The target is a VapC family toxin from a type II toxin-antitoxin system of an unclassified Planctomycetaceae bacterium. Its binding site is an exposed strand flanked by helices and loops.

Target sequence: MKFLLDFDKASAESFGQVLGELRQRGISVSTADLMIGVAALVHDLTLVTHNTSDFRNIPGLRLVDWLVP

The starting binder, a minibinder of 82 residues: SSYFLFTFVDDNGNRHLLLVRDSREELRRKARPIAEPAARSGSPSRVRAVAEFFKRNLPGDPEVEELIRELEEAAEEIERRQ

The binder's second strand pairs through backbone hydrogen bonds with target residues Thr46 to Thr49. Around this strand the target offers nonpolar side chains, including Ile36, Leu45, Phe55 and Trp66, and the acidic Asp33 and Asp54.

All changes are made in the binder, and each mutant is built on and compared with the reference, the best design so far. Structures and outcomes alike are computed: a prediction, not an assay, judges each mutant.

## Mutant 1: positions 17 and 46

Changing leucine 17 to tyrosine and arginine 46 to histidine is predicted to be very harmful. In the reference, Leu17 sits in the middle of the paired strand against target Leu45 and Leu47, while Arg46, in the second helix, only grazes the target's tail. The mutant cannot be placed reliably on the target. Tyrosine may be too bulky or polar here, though either change could be responsible.

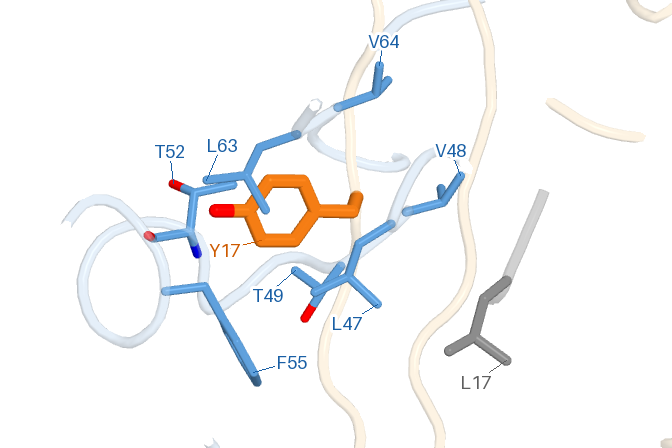
Leucine 17 to tyrosine, overlaid on the reference pose, with the old side chain gray, the new one orange and target residues, including Leu47, Val48 and Phe55, blue. Only one of the repeated predictions is pictured each time, with dashes for its possible hydrogen bonds; a bond that most other predictions lack is treated as absent in the text.

## Mutant 2: position 17

With leucine 17 changed to glutamine, the design ranks far worse. Leucine's packing against target Leu45 and Leu47 gives way to an uncertain binding mode. Glutamine is similar in size but polar, which suggests that this spot needs a hydrophobic side chain.

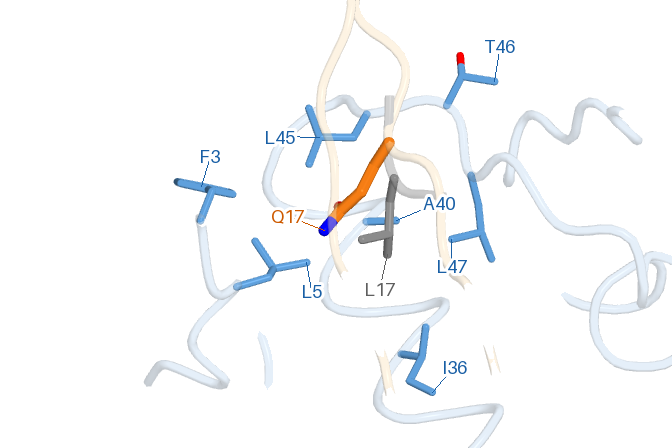
Leucine 17 to glutamine, near target Phe3, Leu5, Leu45 and Leu47.

## Mutant 3: positions 5 and 37

Leucine 5 to proline, together with proline 37 to arginine, gives a poorer predicted binder. Leu5, in the first strand, brushes target Ile36, and Pro37, in the first helix, rests on target Leu67 and Pro69. The new contacts are uncertain. Proline lacks a backbone NH and may disrupt the strand, but the arginine could also contribute.

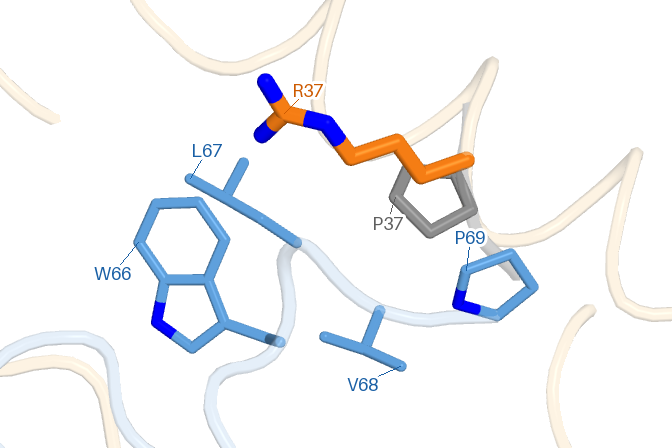
Proline 37 to arginine, overlaid on the reference pose beside target Trp66 to Pro69.

## Mutant 4: positions 17 and 18

Predicted binding is much weaker after changing leucine 17 to tyrosine and leucine 18 to isoleucine. Leu18 normally lies against target Val48 and Trp66, on the opposite face of the strand from Leu17. No dependable complex emerges. Tyrosine 17 is the common suspect with mutant 1, although neither mutant isolates it.

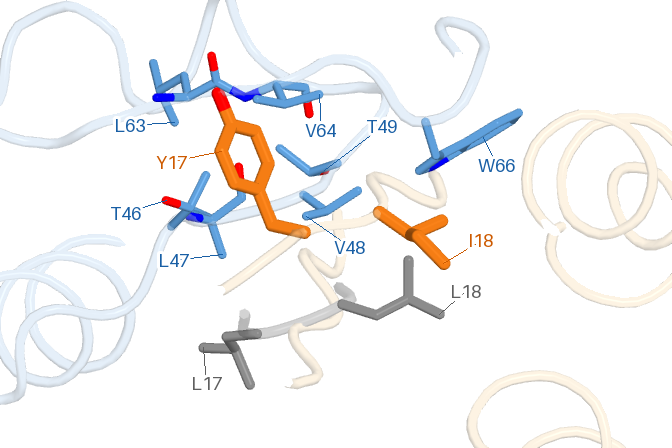
Leucine 17 to tyrosine and leucine 18 to isoleucine, overlaid on the reference pose by target Leu47, Val48 and Trp66.

## Mutant 5: position 15

Changing arginine 15 to serine is predicted to destabilize the complex. Arg15, early in the paired strand, leans on target Leu45 and hydrogen bonds to the backbone of target His43. Serine is probably too short to do either, and the mutant's placement is unclear.

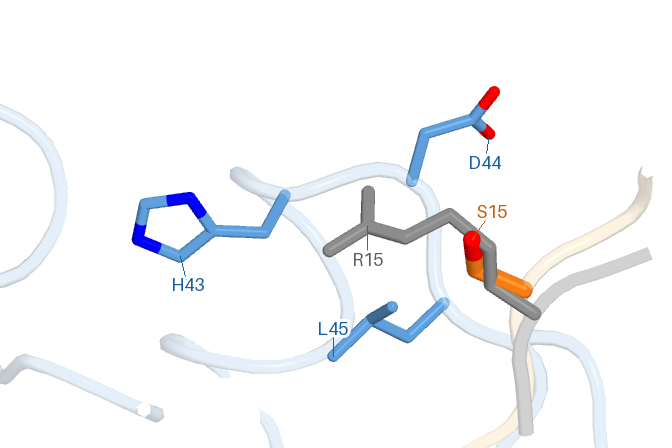
Arginine 15 to serine, beside target His43, Asp44 and Leu45.

## Mutant 6: position 16

Changing histidine 16 to phenylalanine is predicted to stabilize the complex. Both rings pack against target Thr46 and Val48, but phenylalanine also reaches target Trp66. A less polar ring seems to suit this surface, even though binder Lys30 loses its contact with target Trp66, and binder Pro37 with target Leu67. This mutant becomes the reference.

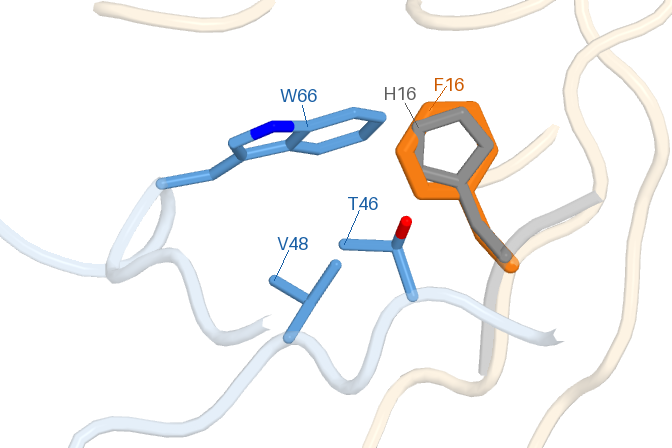
Histidine 16 to phenylalanine, with target Thr46, Val48 and Trp66.

## Mutant 7: positions 21 and 37

Arginine 21 to lysine, with proline 37 to glutamine, makes a better predicted binder. At the far end of the paired strand, Lys21 keeps arginine's salt bridges to target Asp33 and Asp54, and a backbone hydrogen bond to target Asn51 appears. Gln37 packs against target Val68, which proline only grazed. The credit cannot be divided, and both changes are carried forward.

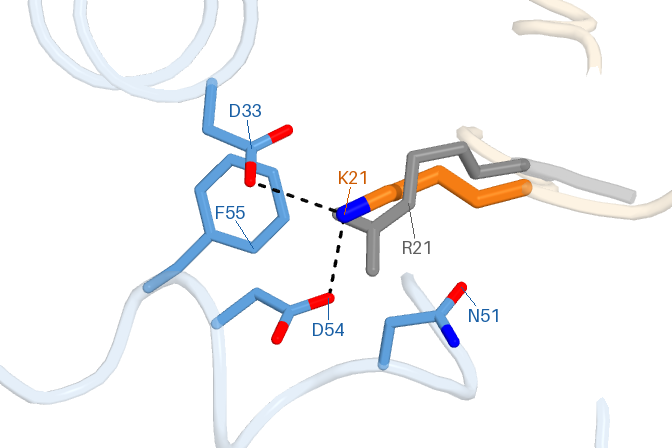
Arginine 21 to lysine, among target Asp33, Asn51, Asp54 and Phe55.

## Mutant 8: positions 15 and 19

Changing arginine 15 to tyrosine and leucine 19 to glutamine is predicted to be very harmful. Leu19 nestles against target Leu47, Thr49 and Phe55, where a polar amide would probably be costly to bury. Tyrosine also removes the charge at position 15. Without a reliable modelled complex, either explanation remains possible.

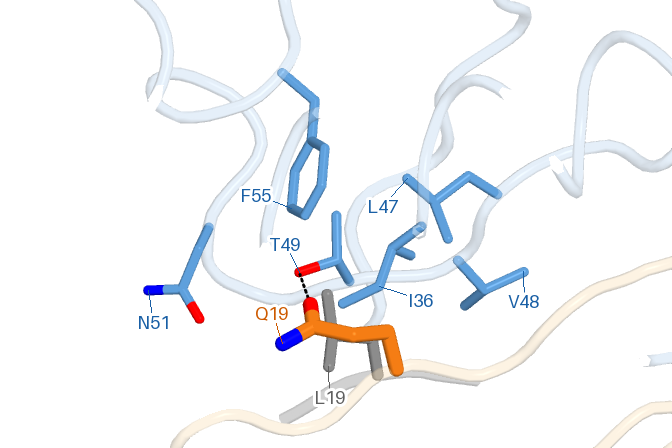
Leucine 19 to glutamine, near target Ile36, Leu47, Thr49 and Phe55.

## Mutant 9: position 6

The design ranks worse with phenylalanine 6 changed to tryptophan. Either ring, on the first strand, packs against target Lys2. Elsewhere, binder Leu5 gains contact with target Ile36 while binder Leu19 loses target Leu47, so the larger ring may shift how the sheet sits.

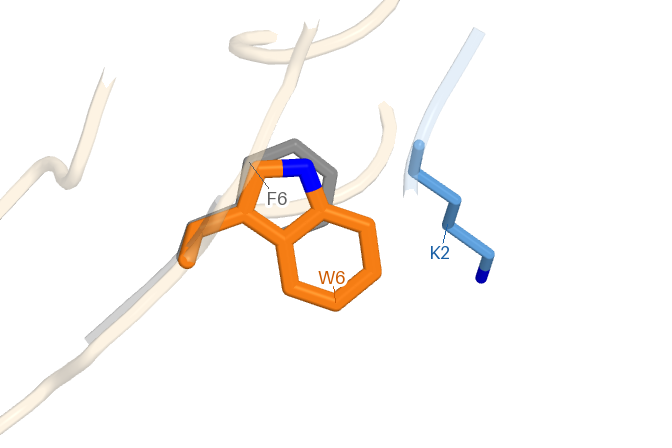
Phenylalanine 6 to tryptophan, next to target Lys2.

## Mutant 10: position 15

Changing arginine 15 to lysine is predicted to be helpful. Lysine keeps the positive charge, the packing on target Leu45 and the backbone pairing with target Thr46, but here lacks arginine's contacts with target Phe3 and His43. The contacts do not explain the gain. Lys15 joins the reference.

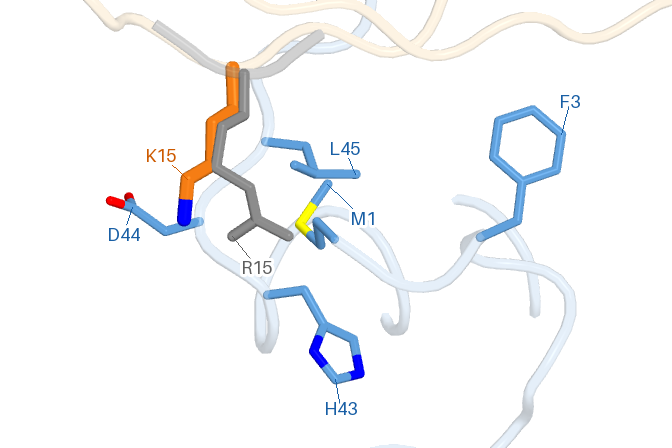
Arginine 15 to lysine, with target Phe3, His43, Asp44 and Leu45.

## Mutant 11: positions 19 and 21

Leucine 19 to phenylalanine, plus lysine 21 to histidine, weakens predicted binding. Phe19 keeps its backbone bonds and still meets target Phe55, but trades packing on target Leu47 and Thr49 for Ile36. His21 loses both salt bridges, and binder Tyr3 loses its hydrogen bond to target Asp33. Leaving the aspartates without these partners plausibly outweighs new contacts, such as a hydrogen bond from binder Asp22 to target His50.

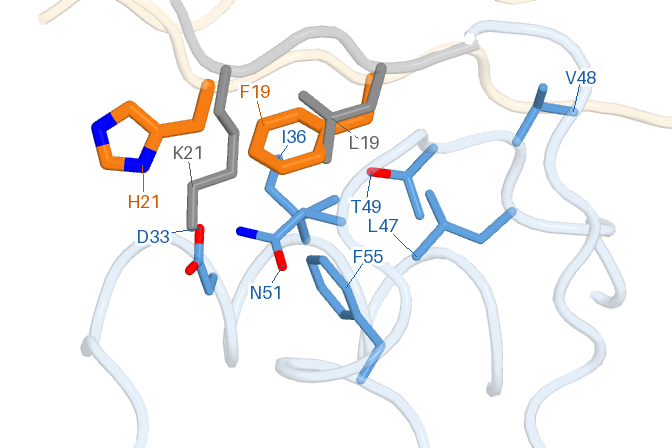
Leucine 19 to phenylalanine and lysine 21 to histidine, near target Asp33, Ile36, Leu47 and Phe55.

## Mutant 12: positions 6 and 15

Changing phenylalanine 6 to leucine and lysine 15 to leucine gives a far poorer predicted binder. Position 6 has no steady target contact in either this reference or the mutant, and Leu15 keeps lysine's contacts with target Leu45 and Thr46. These contacts leave the drop unexplained, though losing a positive charge near target Asp44 may matter.

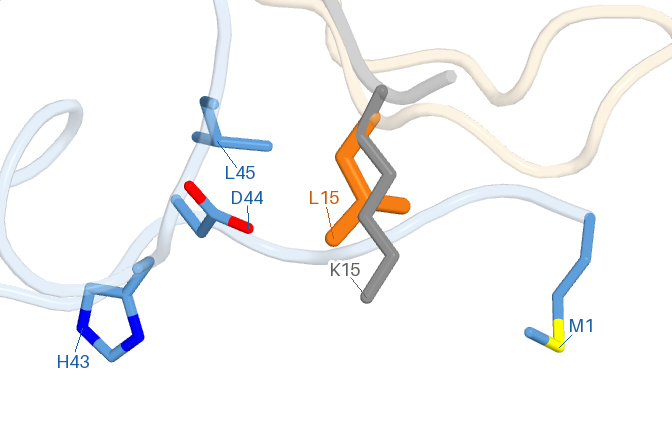
Lysine 15 to leucine, beside target His43, Asp44 and Leu45.

## Mutant 13: positions 6 and 20

Phenylalanine 6 to leucine, combined with valine 20 to methionine, is predicted to be harmless, ranking about level with the reference. Met20 reaches from the paired strand to target His50 and Leu67, where valine made only glancing contacts, but the reference is not replaced. Unless methionine masks a cost, Leu6 is tolerated, pointing to Leu15 as the main liability in mutant 12.

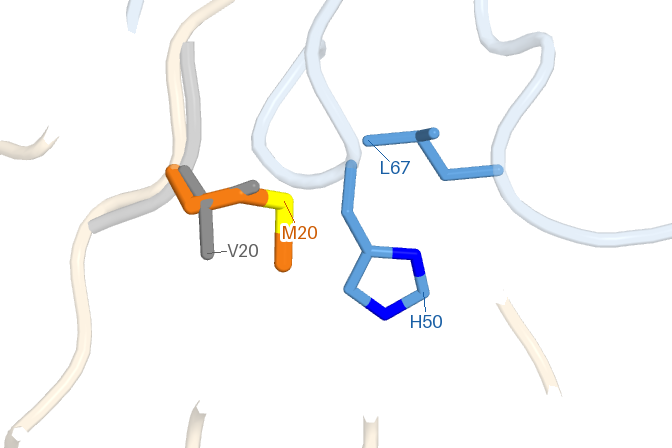
Valine 20 to methionine, with target His50 and Leu67.

## Mutant 14: positions 6 and 56

With phenylalanine 6 changed to leucine and arginine 56 to histidine, the design ranks worse. Leu6 only skims target Lys2, and position 56, in the second helix, has no steady contact before or after. Target Trp66 exchanges binder Phe8 and Arg46 for Leu19, Val20 and Ile34 as partners, but this reshuffling offers no clear cause.

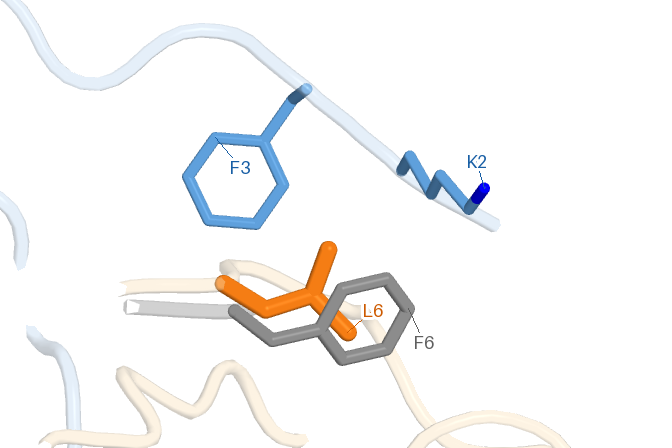
Phenylalanine 6 to leucine, near target Lys2 and Phe3.

## Mutant 15: positions 30 and 57

Changing lysine 30 to leucine and asparagine 57 to histidine strengthens predicted binding. Neither original residue holds a steady target contact. Leu30, in the first helix, now lightly touches target Leu67, while His57 still has no target partner. Binder Leu17, Val20 and Pro33 gain packing on target Leu45, Trp66 and Leu67 respectively, as some other contacts with the target's tail disappear. The benefit may be indirect, and both changes enter the reference.

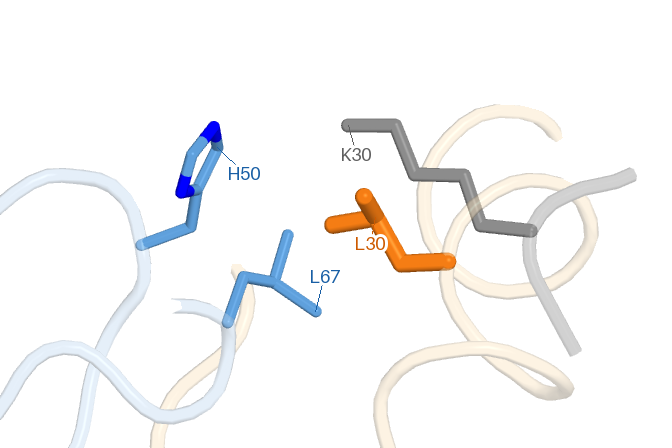
Lysine 30 to leucine, near target His50 and Leu67.

## Mutant 16: position 16

Changing phenylalanine 16 to alanine is predicted to destabilize the complex severely. In this reference the ring covers target Thr46, and without it the binder has no well-defined placement. Since phenylalanine also outranks histidine, the position seems to favor both bulk and hydrophobicity.

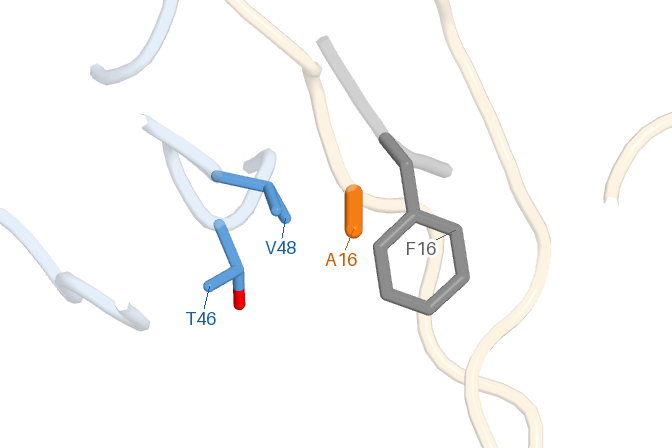
Phenylalanine 16 to alanine, with target Thr46 and Val48.

## Mutant 17: positions 6 and 21

Phenylalanine 6 to tryptophan, along with lysine 21 to glycine, ranks far worse. Phe6 here touches target Lys2, and Lys21 bridges target Asp33 and Asp54. The mutant's contacts cannot be trusted, but glycine can form no salt bridge and tends to loosen strands. That probably compounds the cost seen for Trp6 alone.

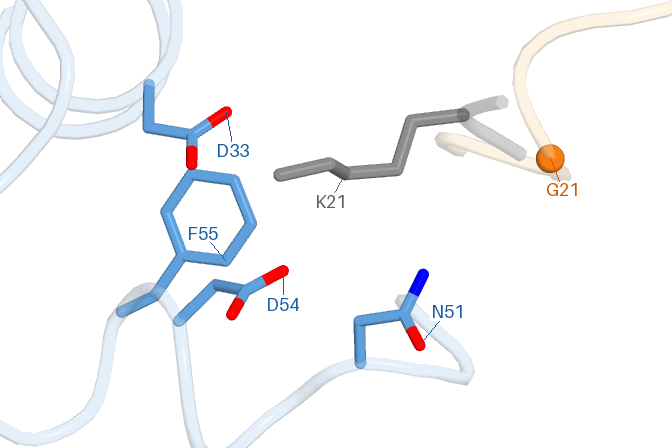
Lysine 21 to glycine, among target Asp33, Asn51, Asp54 and Phe55.

## Mutant 18: positions 9 and 15

After changing valine 9 to lysine and lysine 15 to proline, predicted binding is much weaker. Val9, in the first strand, pairs with the backbone of target Met1 and packs against target Met1 and Phe3, while Lys15 pairs with target Thr46. No convincing complex remains. Proline could break the strand pairing, and lysine may fit valine's nonpolar niche poorly.

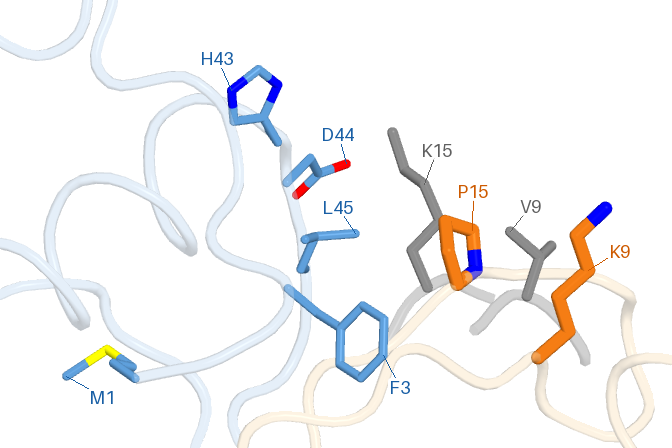
Valine 9 to lysine and lysine 15 to proline, near target Met1, Phe3, Asp44 and Leu45.

## The resulting design

Mutant 15 is the overall best and ranks far better than the start, with a confidently predicted interface. It carries arginine 15 to lysine, histidine 16 to phenylalanine, arginine 21 to lysine, lysine 30 to leucine, proline 37 to glutamine and asparagine 57 to histidine.

Its sequence: SSYFLFTFVDDNGNKFLLLVKDSREELRRLARPIAEQAARSGSPSRVRAVAEFFKRHLPGDPEVEELIRELEEAAEEIERRQ

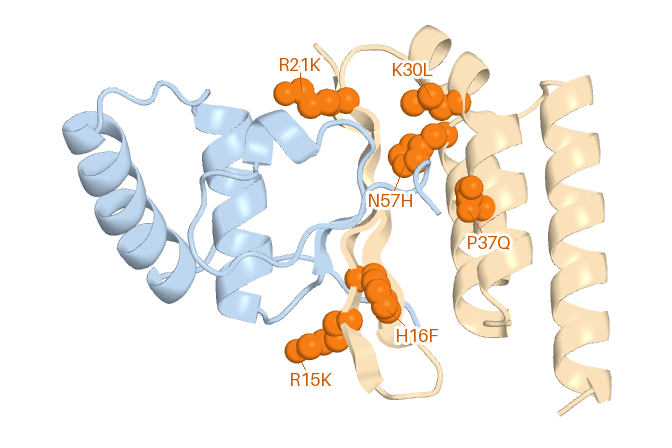
The whole final complex, with the target pale blue, the binder pale orange and side chains that differ from the start as orange spheres.

## What this target wants

The predictions favor an interface carried by binder positions 15 to 21, paired with the target's exposed strand. On one face, leucines at 17 and 19 suit the patch formed by target Leu45, Leu47 and Phe55. On the other, a large nonpolar ring at 16, with Leu18 and Val20, covers target Thr46, Val48 and Trp66.

Long, positive side chains are favored at both ends: lysine at 15 beside target His43 to Leu45, and lysine at 21 between target Asp33 and Asp54. The binder's first strand adds contacts with the target's N-terminus, and its first helix rests on target Trp66 and Leu67. Binder Lys21, Leu30, Gln37 and His57 arrive in paired changes, so their individual advantages are unresolved.

The predictions argue against glutamine at 17, short side chains at 15 or 16, and tryptophan at 6. Less directly, paired changes warn against aromatic rings at 17 or 19, a polar residue at 19, proline within the strands, and losing the positive charge at 15 or 21.